# An antibody Fv against phosphoribosyl-ATP pyrophosphatase

Our target was an archaeal phosphoribosyl-ATP pyrophosphatase.

Target sequence: MNLEVLKEVYKVIEDRKNNPKPSSYVSTLMAKGFESVLAKIEEESEELIDAAKNKNSSEIIHEAVDLMFHMFILLVFKNIKFEEILREFKRRRK

Starting Fv: VH: QVQLVQSGAEVKKPGASVKVSCKASGYTFTDYIIHWVRQAPGQGLEWMGYIDPYIGRTKYNEKFRGKATMTSDTSASTAYMELSSLRSDDTAVYYCARSEPFRNRLDYWGQGTTVTVSS VL: DIVMTQSPSTLSASVGDRVTITCKASQDLLGFLAWYQQKPGKAPKLLISDASILQSGVPSRFSGSGSGTEFTLTISSLQPDDFATYFCQQGLKRPLTFGQGTKLEIK

Co-folded model of the target and the binder:
């Protein structure tokens, strides 16, 4: 398994923004607007914190992935390209 | 062809317990959340909580914490809700309903299970 | 908990009428609002999600609108099949909460 899955998830999110589908969670969340995306990040942040205090590692991983997924939605909402994210990570690597 | 089929009506005495089942078909059971909603006679709808069968995660309305216990059996595509220490005001129709993850809209509902608590 | 208040509680109308049901929330829902129809002895049926998106198979005479704290369900030309009780439901925060219901009766 490699990190290409993150890029693939990011591309799907971009597609749902650019080619909206009524059945798509990503499309409908983005259509509601910026504040709705922020509300979901807040919710998932709280779920991750709760899992970290009270739950096993599989639940922590689940909630962490849920939060990362919504962070990607935010970044796509703001028209940030995946390559910009990678460049920032590379810059911070010593 | 999404379908949620619930167990049959129950008549119970105060202090007893009841376990309602909700069997799912026509979709991948672990991909969706199962919610429980109650409706007392002549009353509106009241959300009780949900279970995410993928990881077994439950969230309860605090009003029903300690009263309701939600579980699932993924091999049987079935969700369960157990009500303990029954009282007459637990008399209601209990529905299971599903939602997509994150979407908190109940797109398919079971037919309901009537639980009657009387002495 | 987010309190959901529907008006009216009961509405009498005739076939062909335009009907509007209002739902008010105690705080901004950010568009996380659904409408359900329930007939006697039956489970609720999802009509509209995300304030305005019709569920597949729901007749186009149903529409939803509104934002913030105030939302409406409109039936443009009432049909015999539409006499039922209608509920709004917020999906923004747990616990999920419903309006008390609006019973739509034949006049």
């Amino acid at each position: 398994m490699n990190l290409e899955v993150l890029k693939e998830v990011y591309k799907v999110i971009e597609d749902r923004k650019n080619n909206p589908k009524p059945s798509s969670y990503v499309s409908t969340l983005m259509a509601k607007g910026f504040e709705s995306v922020l509300a979901k990040i807040e919710e998932e942040s709280e779920e991750l914190i709760d899992a970290a205090k009270n739950k096993n590692s599989s639940e922590i991983i689940h909630e962490a992935v849920d939060l990362m997924f919504h962070m990607f939605i935010l970044l796509v909402f703001k028209n940030i390209k995946f390559e910009e994210i990678l460049r920032e990570f590379k810059r911070r690597r010593k | 062809q999404v379908q949620l089929v619930q167990s049959g009506a129950e008549v119970k005495k105060p202090g007893a317990s009841v376990k309602v089942s909700c069997k799912a078909s026509g979709y991948t059971f672990t991909d969706y959340i199962i919610h429980w909603v109650r409706q007392a006679p002549g009353q509106g709808l009241e959300w009780m909580g949900y279970i995410d069968p993928y990881i077994g995660r439950t969230k309860y309305n605090e009003k029903f914490r300690g009263k309701a216990t939600m579980t699932s059996d993924t091999s049987a595509s079935t969700a369960y809700m157990e009500l303990s220490s029954l009282r007459s005001d637990d008399t209601a129709v209990y529905y299971c309903a599903r939602s997509e993850p994150f979407r908190n809209r109940l797109d398919y509902w079971g037919q309901g299970t009537t639980v009657t608590v009387s002495s | 908990d987010i309190v959901m208040t529907q008006s009216p509680s009961t509405l009498s109308a005739s076939v062909g009428d335009r009907v509007t049901i209002t739902c008010k929330a105690s705080q901004d829902l950010l568009g996380f609002l659904a409408w359900y129809q329930q007939k006697p002895g039956k489970a609720p049926k999802l009509l509209i999600s995300d304030a305005s998106i019709l569920q597949s198979g729901v007749p186009s005479r149903f529409s939803g609108s509104g934002s913030g704290t105030e939302f409406t369900l409109t039936i443009s030309s009432l049909q015999p099949d539409d006499f039922a009780t209608y509920f709004c439901q917020q999906g923004l925060k747990r616990p999920l909460t419903f309006g008390q219901g609006t019973k739509l009766e034949i006049k």

Every structure and every effect on binding that follows was predicted by a computer model, and none was measured.

## 1. H:I55L/L:L30D/L:G31D/L:R94Y

Let's begin with four substitutions at once. (H: and L: mark the antibody's heavy and light chains, each numbered sequentially; target residues have no prefix.) H:I55 rested on H62, L:L30 lay against E35 with a backbone hydrogen bond to S36, L:G31 grazed K32, and L:R94 formed salt bridges with E43 and E47.

The mutant ranked far worse than its parent, the starting design. It could not be placed reliably on the target. Adding acids near E35 while removing salt bridges may have hurt, but we cannot single out a culprit.

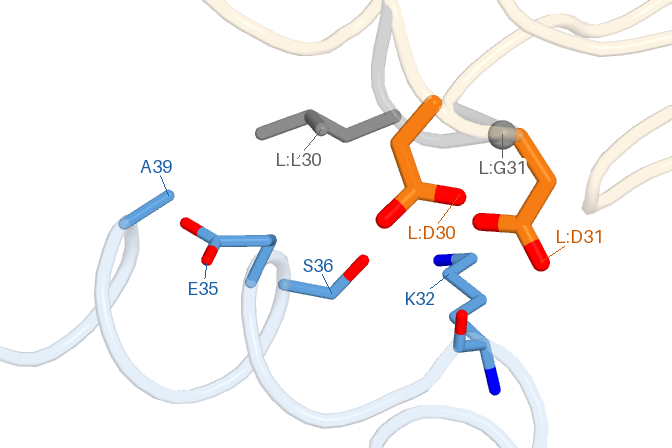
L:L30D/L:G31D laid onto the parent's pose near K32, E35, S36 and A39, with old side chains gray, new ones orange and target residues blue. Dashes in these pictures mark polar contacts in a single prediction; the text goes by what most predictions agree on, which may be fewer bonds.

## 2. H:R57Y

In CDR-H2, H:R57 made a salt bridge with E63. Tyrosine there brought a large predicted loss. No dependable pose emerged, suggesting that the starting interface relied on that charge pair.

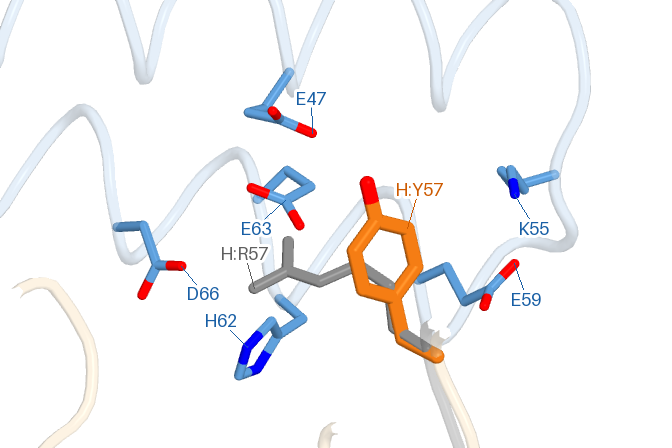
H:R57Y laid onto the parent's pose near E59, H62 and E63.

## 3. H:Y54H

Nearby, H:Y54 leaned on H62. With histidine instead, the design ranked about the same, and the parent stayed. The smaller ring only brushed H62, so that contact probably mattered little.

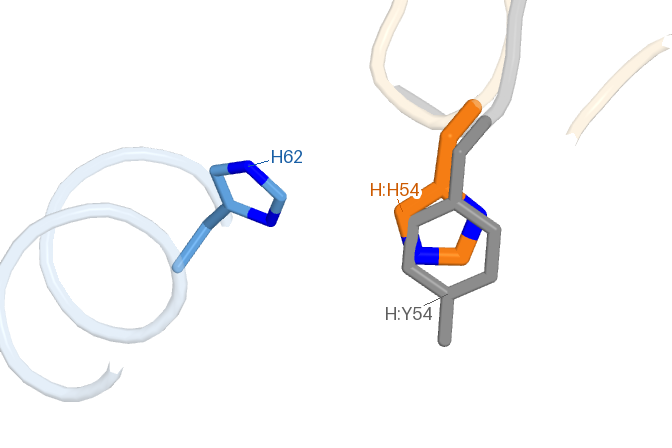
H:Y54H beside the target's H62.

## 4. H:R57Y/H:P101K/H:R103F/L:R94K

Here H:R57Y returned with company. In the parent, H:R57 paired with E63, and L:R94 with E43 and E47. In CDR-H3, H:P101 had no lasting contact, while H:R103 lay against Y25 and hydrogen-bonded to the S23 backbone.

This mutant ranked better and became the parent. H:Y57 settled against E59, H62 and E63, hydrogen-bonding to E63. H:K101 gained a hydrogen bond to H62 and a salt bridge to D66, H:F103 met Y25 and T28, and L:K94 kept arginine's partners. Elsewhere, H:K59 let go of E47, and H:F102 of K40 and E44. Perhaps the new lysine in CDR-H3 made a charge at H:57 unnecessary, although its contribution was never isolated.

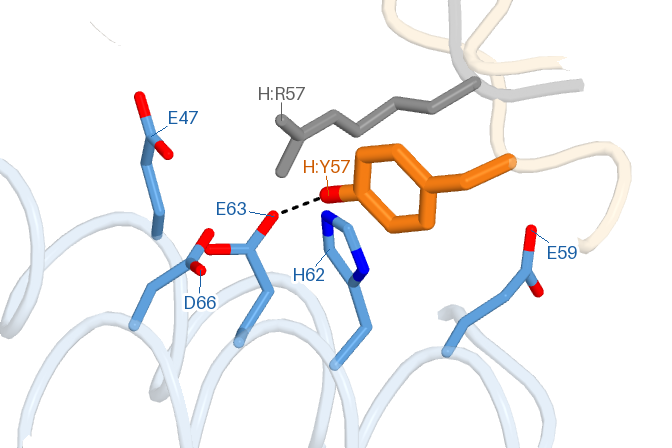
H:R57Y among E47, E59, H62, E63 and D66.

## 5. L:G31T

By now L:G31, in CDR-L1, had a backbone hydrogen bond to K32. The threonine mutant was predicted to bind more tightly and was carried forward. It kept that bond and added another to K32, plausibly through its hydroxyl. A new salt bridge between L:K93 and E46 may also have helped.

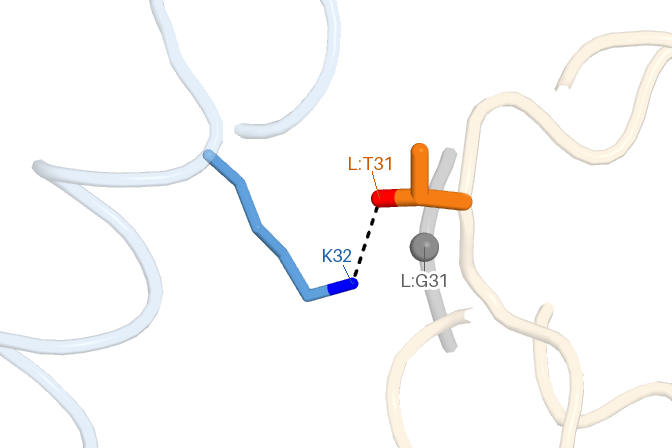
L:G31T next to K32.

## 6. H:K59R

In this parent, H:K59 of CDR-H2 formed a salt bridge with the target's D50. Arginine left the ranking essentially unchanged and was not kept. It lay against E47 instead, so the bridge seemed dispensable.

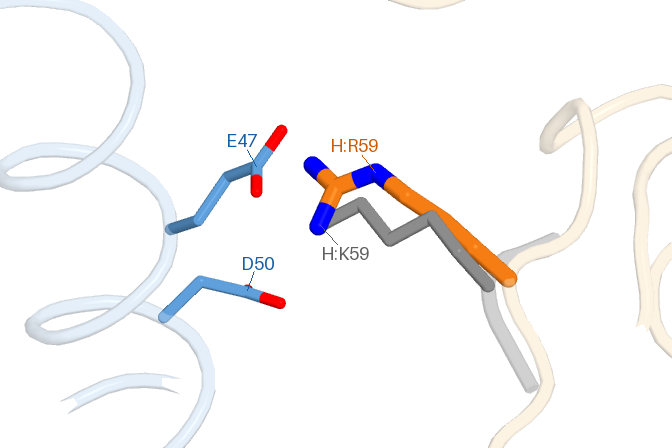
H:K59R with the target's E47 and D50.

## 7. H:F103L

H:F103 sat against Y25 and T28. What would leucine do? The mutant ranked level with the parent, which stayed. Leucine held only Y25, while neighboring H:F102 reached E44 and H:N104 bonded to E43, possibly offsetting the lost packing.

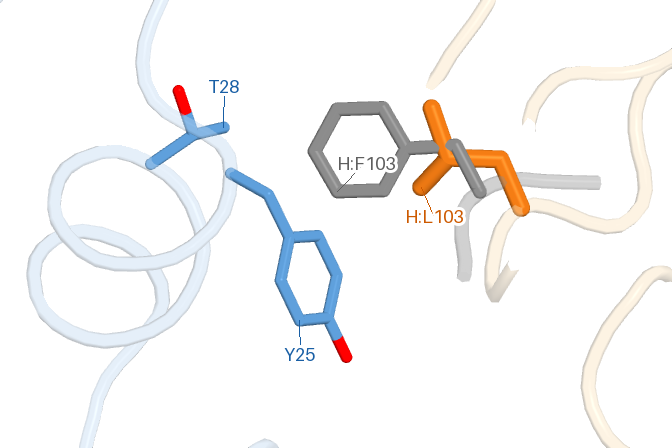
H:F103L beside Y25 and T28.

## 8. H:I55L

Back in CDR-H2, H:I55 touched H62. Leucine, this time alone, gave neither a predicted gain nor a loss, and isoleucine remained. Leucine made no persistent contact and salt bridges shifted elsewhere, suggesting that little depended on this position.

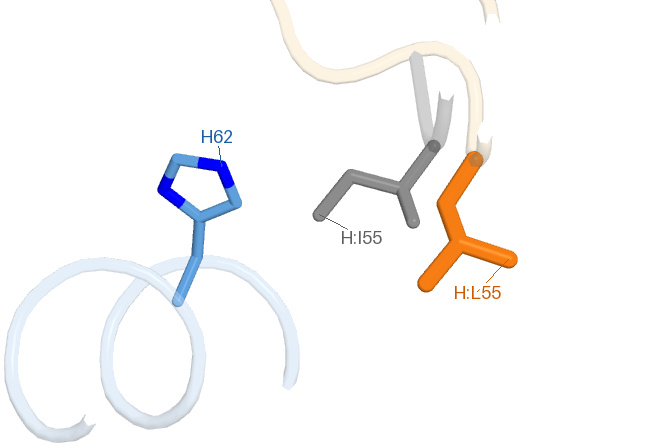
H:I55L near the target's H62.

## 9. L:G91T

L:G91, in CDR-L3, had no stable contact with the target. The threonine mutant was superior by the score and took over as parent. Threonine made no stable contact either, so the contacts don't explain the gain. It may have restricted a flexible loop.

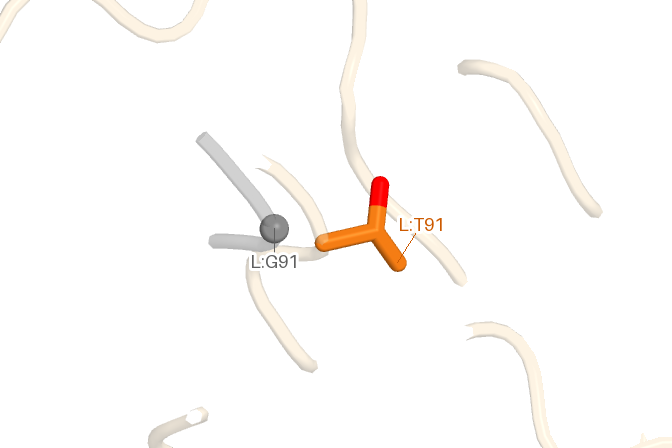
L:G91T, with no target residue close enough to draw.

## 10. L:P95R

In the same loop, L:P95 also lacked a regular partner. Arginine produced a predicted gain and was retained. It found no partner itself, but L:L92 now met A39 and made a backbone hydrogen bond to K40, and L:K94 gained a salt bridge to E44. The effect was probably indirect, with proline's removal letting the loop resettle.

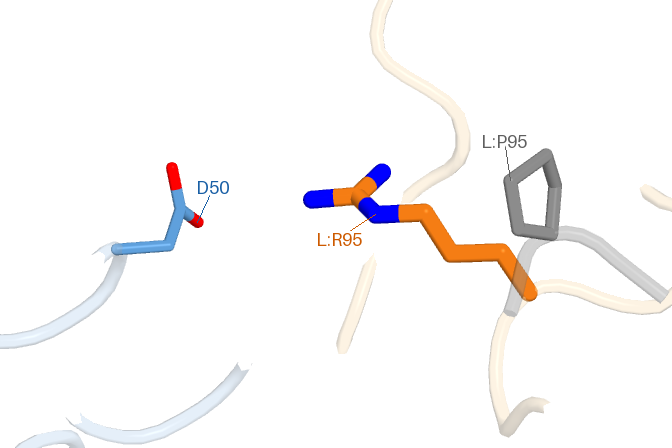
L:P95R with the target's D50.

## 11. H:I55Q

H:I55 still rested on H62. Polar glutamine made no real difference to the ranking and was dropped. It only skimmed H62, again pointing to a tolerant position.

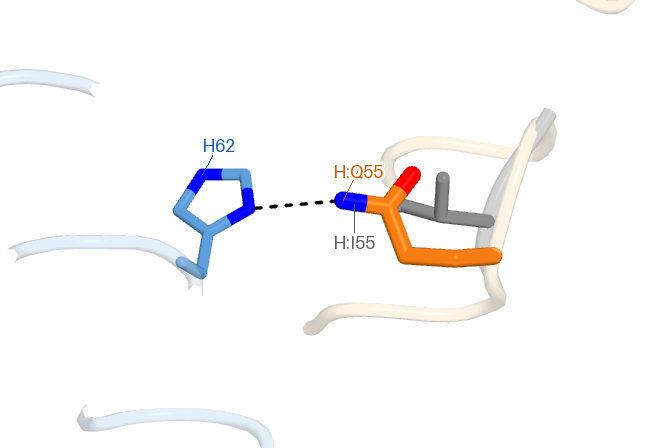
H:I55Q alongside the target's H62.

## 12. H:Y57R

Now consider a reversion to arginine. H:Y57 lay against E59 and H62 and hydrogen-bonded to E63.

The mutant was predicted to bind more weakly, so tyrosine stayed. Arginine kept the packing and restored the E63 salt bridge, so contacts alone don't account for this. With H:K101 and L:K94 now serving the same acidic patch, another positive charge may have been unwelcome.

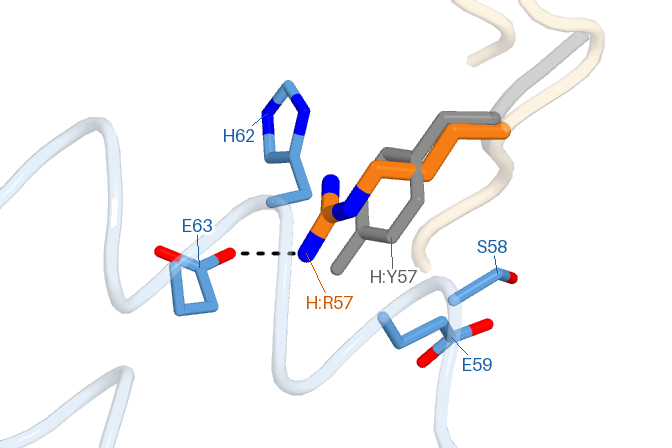
H:Y57R among S58, E59, H62 and E63.

## 13. L:K94N

L:K94 formed salt bridges with E44, E63 and D66, touched E47 and had a backbone hydrogen bond to E43. Asparagine ranked about equally, leaving the parent in place. It kept the backbone bond, lay against E43 and hydrogen-bonded to E44, while L:K93 paired with E43. Those contacts may have compensated for the missing charge.

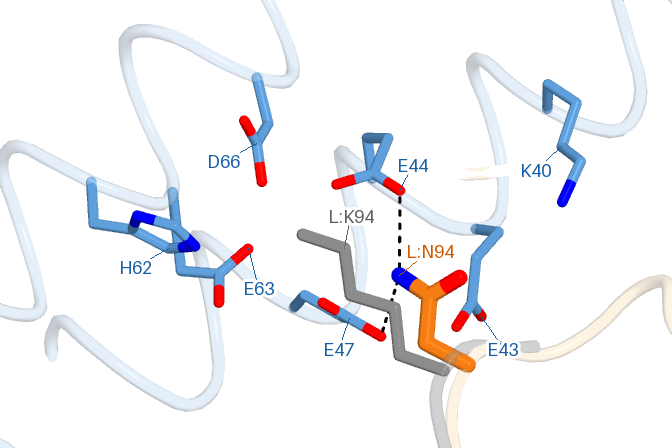
L:K94N with E43, E44, E47, E63 and D66.

## 14. L:F32Y

In CDR-L1, L:F32 nestled among the target's L29, K32, S36 and K40. Tyrosine added just a hydroxyl.

This mutant was far inferior by the score and was discarded. The ring lost L29, L:T31 lost its backbone bond to K32, and L:L92 left A39. A snug, nonpolar spot probably could not accept the hydroxyl without displacing its neighbors.

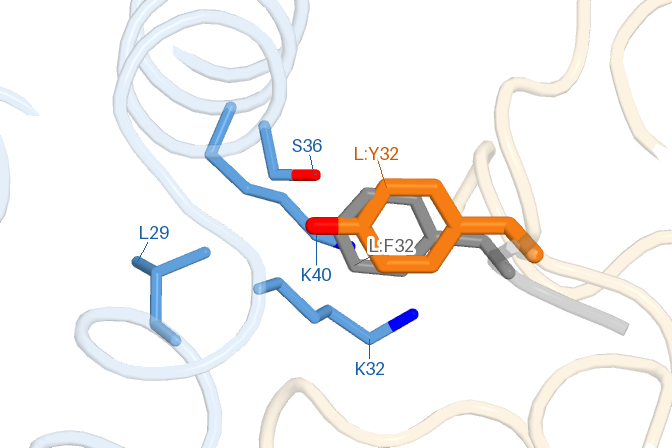
L:F32Y amid the target's L29, K32, S36 and K40.

## 15. H:K59H

At this stage H:K59 paired with E47. Predicted binding held steady with histidine, and lysine stayed. Histidine hydrogen-bonded to K55 instead, so this position seemed able to trade partners cheaply.

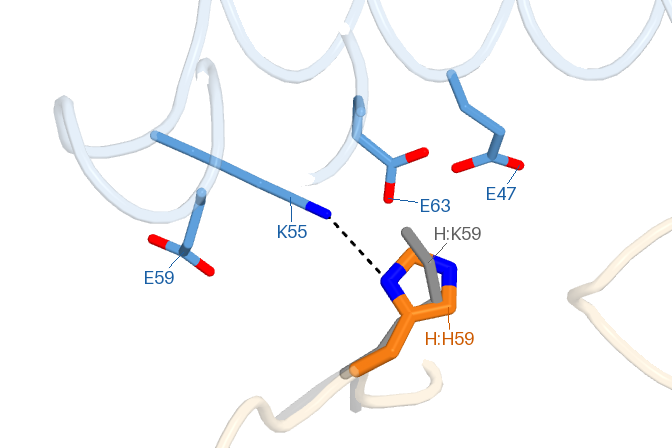
H:K59H near E47, K55, E59 and E63.

## 16. H:I55V/H:F102Y/H:F103Q/L:L92N

H:I55 touched H62, H:F102 sat among Y25, D66, F69 and H70, and H:F103 covered S24, Y25 and T28. L:L92 met A39 and had a backbone bond to K40.

Together, the substitutions caused a large predicted loss, and none was kept. H:V55 held H62, and H:Y102 kept its neighbors while adding hydrogen bonds to D66 and K40. But H:Q103 retained only Y25, L:N92 scarcely reached A39 and E43, and L:F32 lost L29. Making hydrophobic contacts polar was a plausible cause, though we cannot apportion blame.

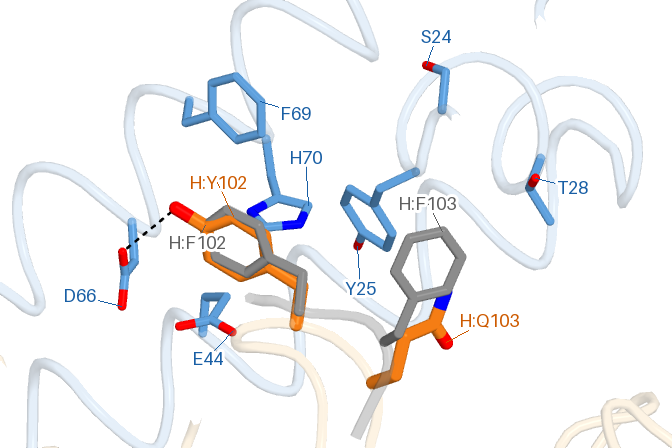
H:F102Y/H:F103Q with Y25, T28, D66, F69 and H70.

## 17. H:Y57N

H:Y57, you'll recall, contacted E59, H62 and E63. The asparagine mutant roughly tied with the parent and was not adopted. It touched only E59. So arginine's poor showing in this background probably reflected its charge or length more than the missing ring.

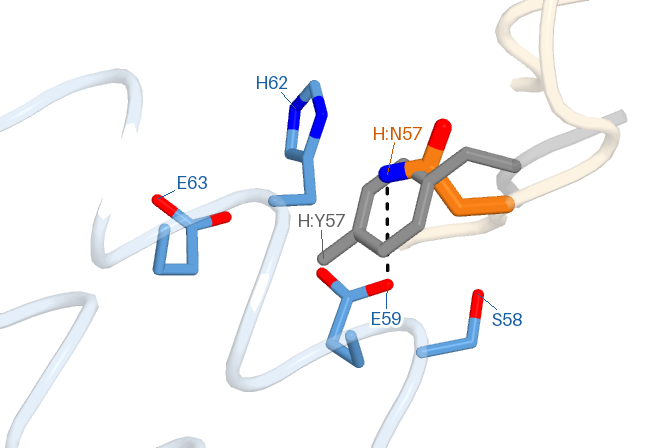
H:Y57N beside S58, E59, H62 and E63.

## 18. H:K101P/H:F103Y/L:T31Q/L:K94R

H:K101 engaged H62 and D66, H:F103 covered S24, Y25 and T28, and L:T31 hydrogen-bonded to K32. L:K94 lay among E43, E44, E47, E63 and D66.

The mutant ranked far worse, and the parent stood. H:P101 had no lasting contact, H:Y103 kept only Y25, and L:Q31 merely grazed K32. L:R94 held its acidic partners, but L:F32 lost L29, and L:L92 lost A39 and K40. The damage may have been spread over several loops.

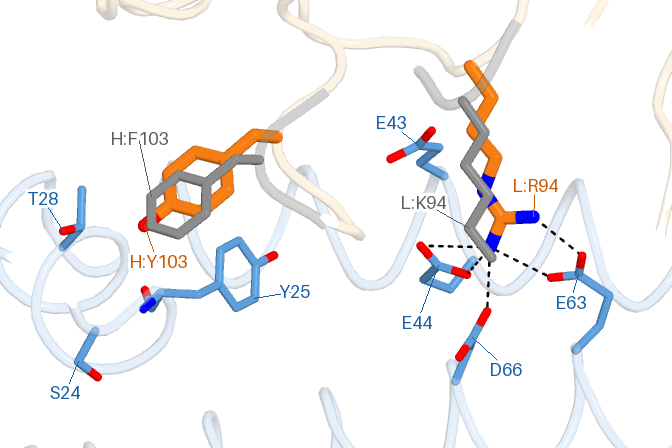
L:K94R/H:F103Y with Y25, T28, E43, E44, E63 and D66.

## What this target wanted from a binder

The best design was mutant 10, which carried H:R57Y/H:P101K/H:R103F/L:G31T/L:G91T/L:R94K/L:P95R. It ranked far better than the start, and its interface was predicted with confidence.

Final Fv: VH: QVQLVQSGAEVKKPGASVKVSCKASGYTFTDYIIHWVRQAPGQGLEWMGYIDPYIGYTKYNEKFRGKATMTSDTSASTAYMELSSLRSDDTAVYYCARSEKFFNRLDYWGQGTTVTVSS VL: DIVMTQSPSTLSASVGDRVTITCKASQDLLTFLAWYQQKPGKAPKLLISDASILQSGVPSRFSGSGSGTEFTLTISSLQPDDFATYFCQQTLKKRLTFGQGTKLEIK

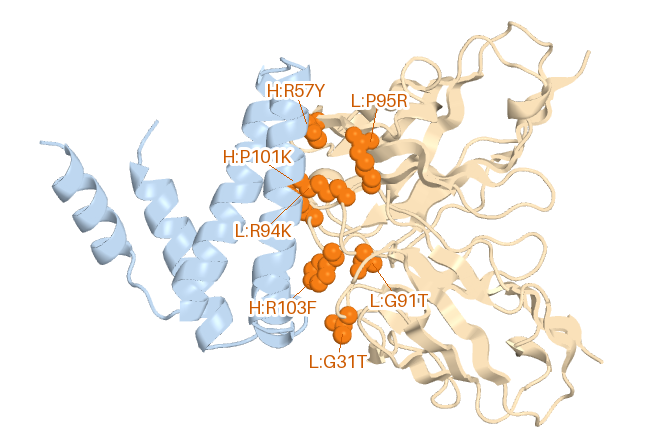
The final complex, with the target pale blue, the binder pale orange and side chains that differ from the start as orange spheres.

So what should you take home? The predictions favored nonpolar side chains at the main packing sites: L:F32 against L29, K32, S36 and K40; H:F102 against Y25, F69 and H70; phenylalanine or leucine at H:103 against Y25; and L:L92 against A39. The evidence for H:F102 and L:L92 came only from contacts and a combined mutant.

Around these, the favored design offered polar partners: a small hydrogen-bonding threonine at L:31 for K32, lysine at H:101 for D66 (never tested alone), and lysine at L:94 for the acidic helical surface, where asparagine also served. In that setting, H:57 preferred neutral tyrosine or asparagine to arginine. L:T91 and L:R95 helped without steadily touching the target, while H:54, H:55 and H:59 tolerated the single substitutions tried.

The predictions argued against a hydroxyl on L:F32, and against swapping H:R57 for tyrosine without accompanying changes. More tentatively, they disfavored acids near E35 and making several hydrophobic contacts polar at once.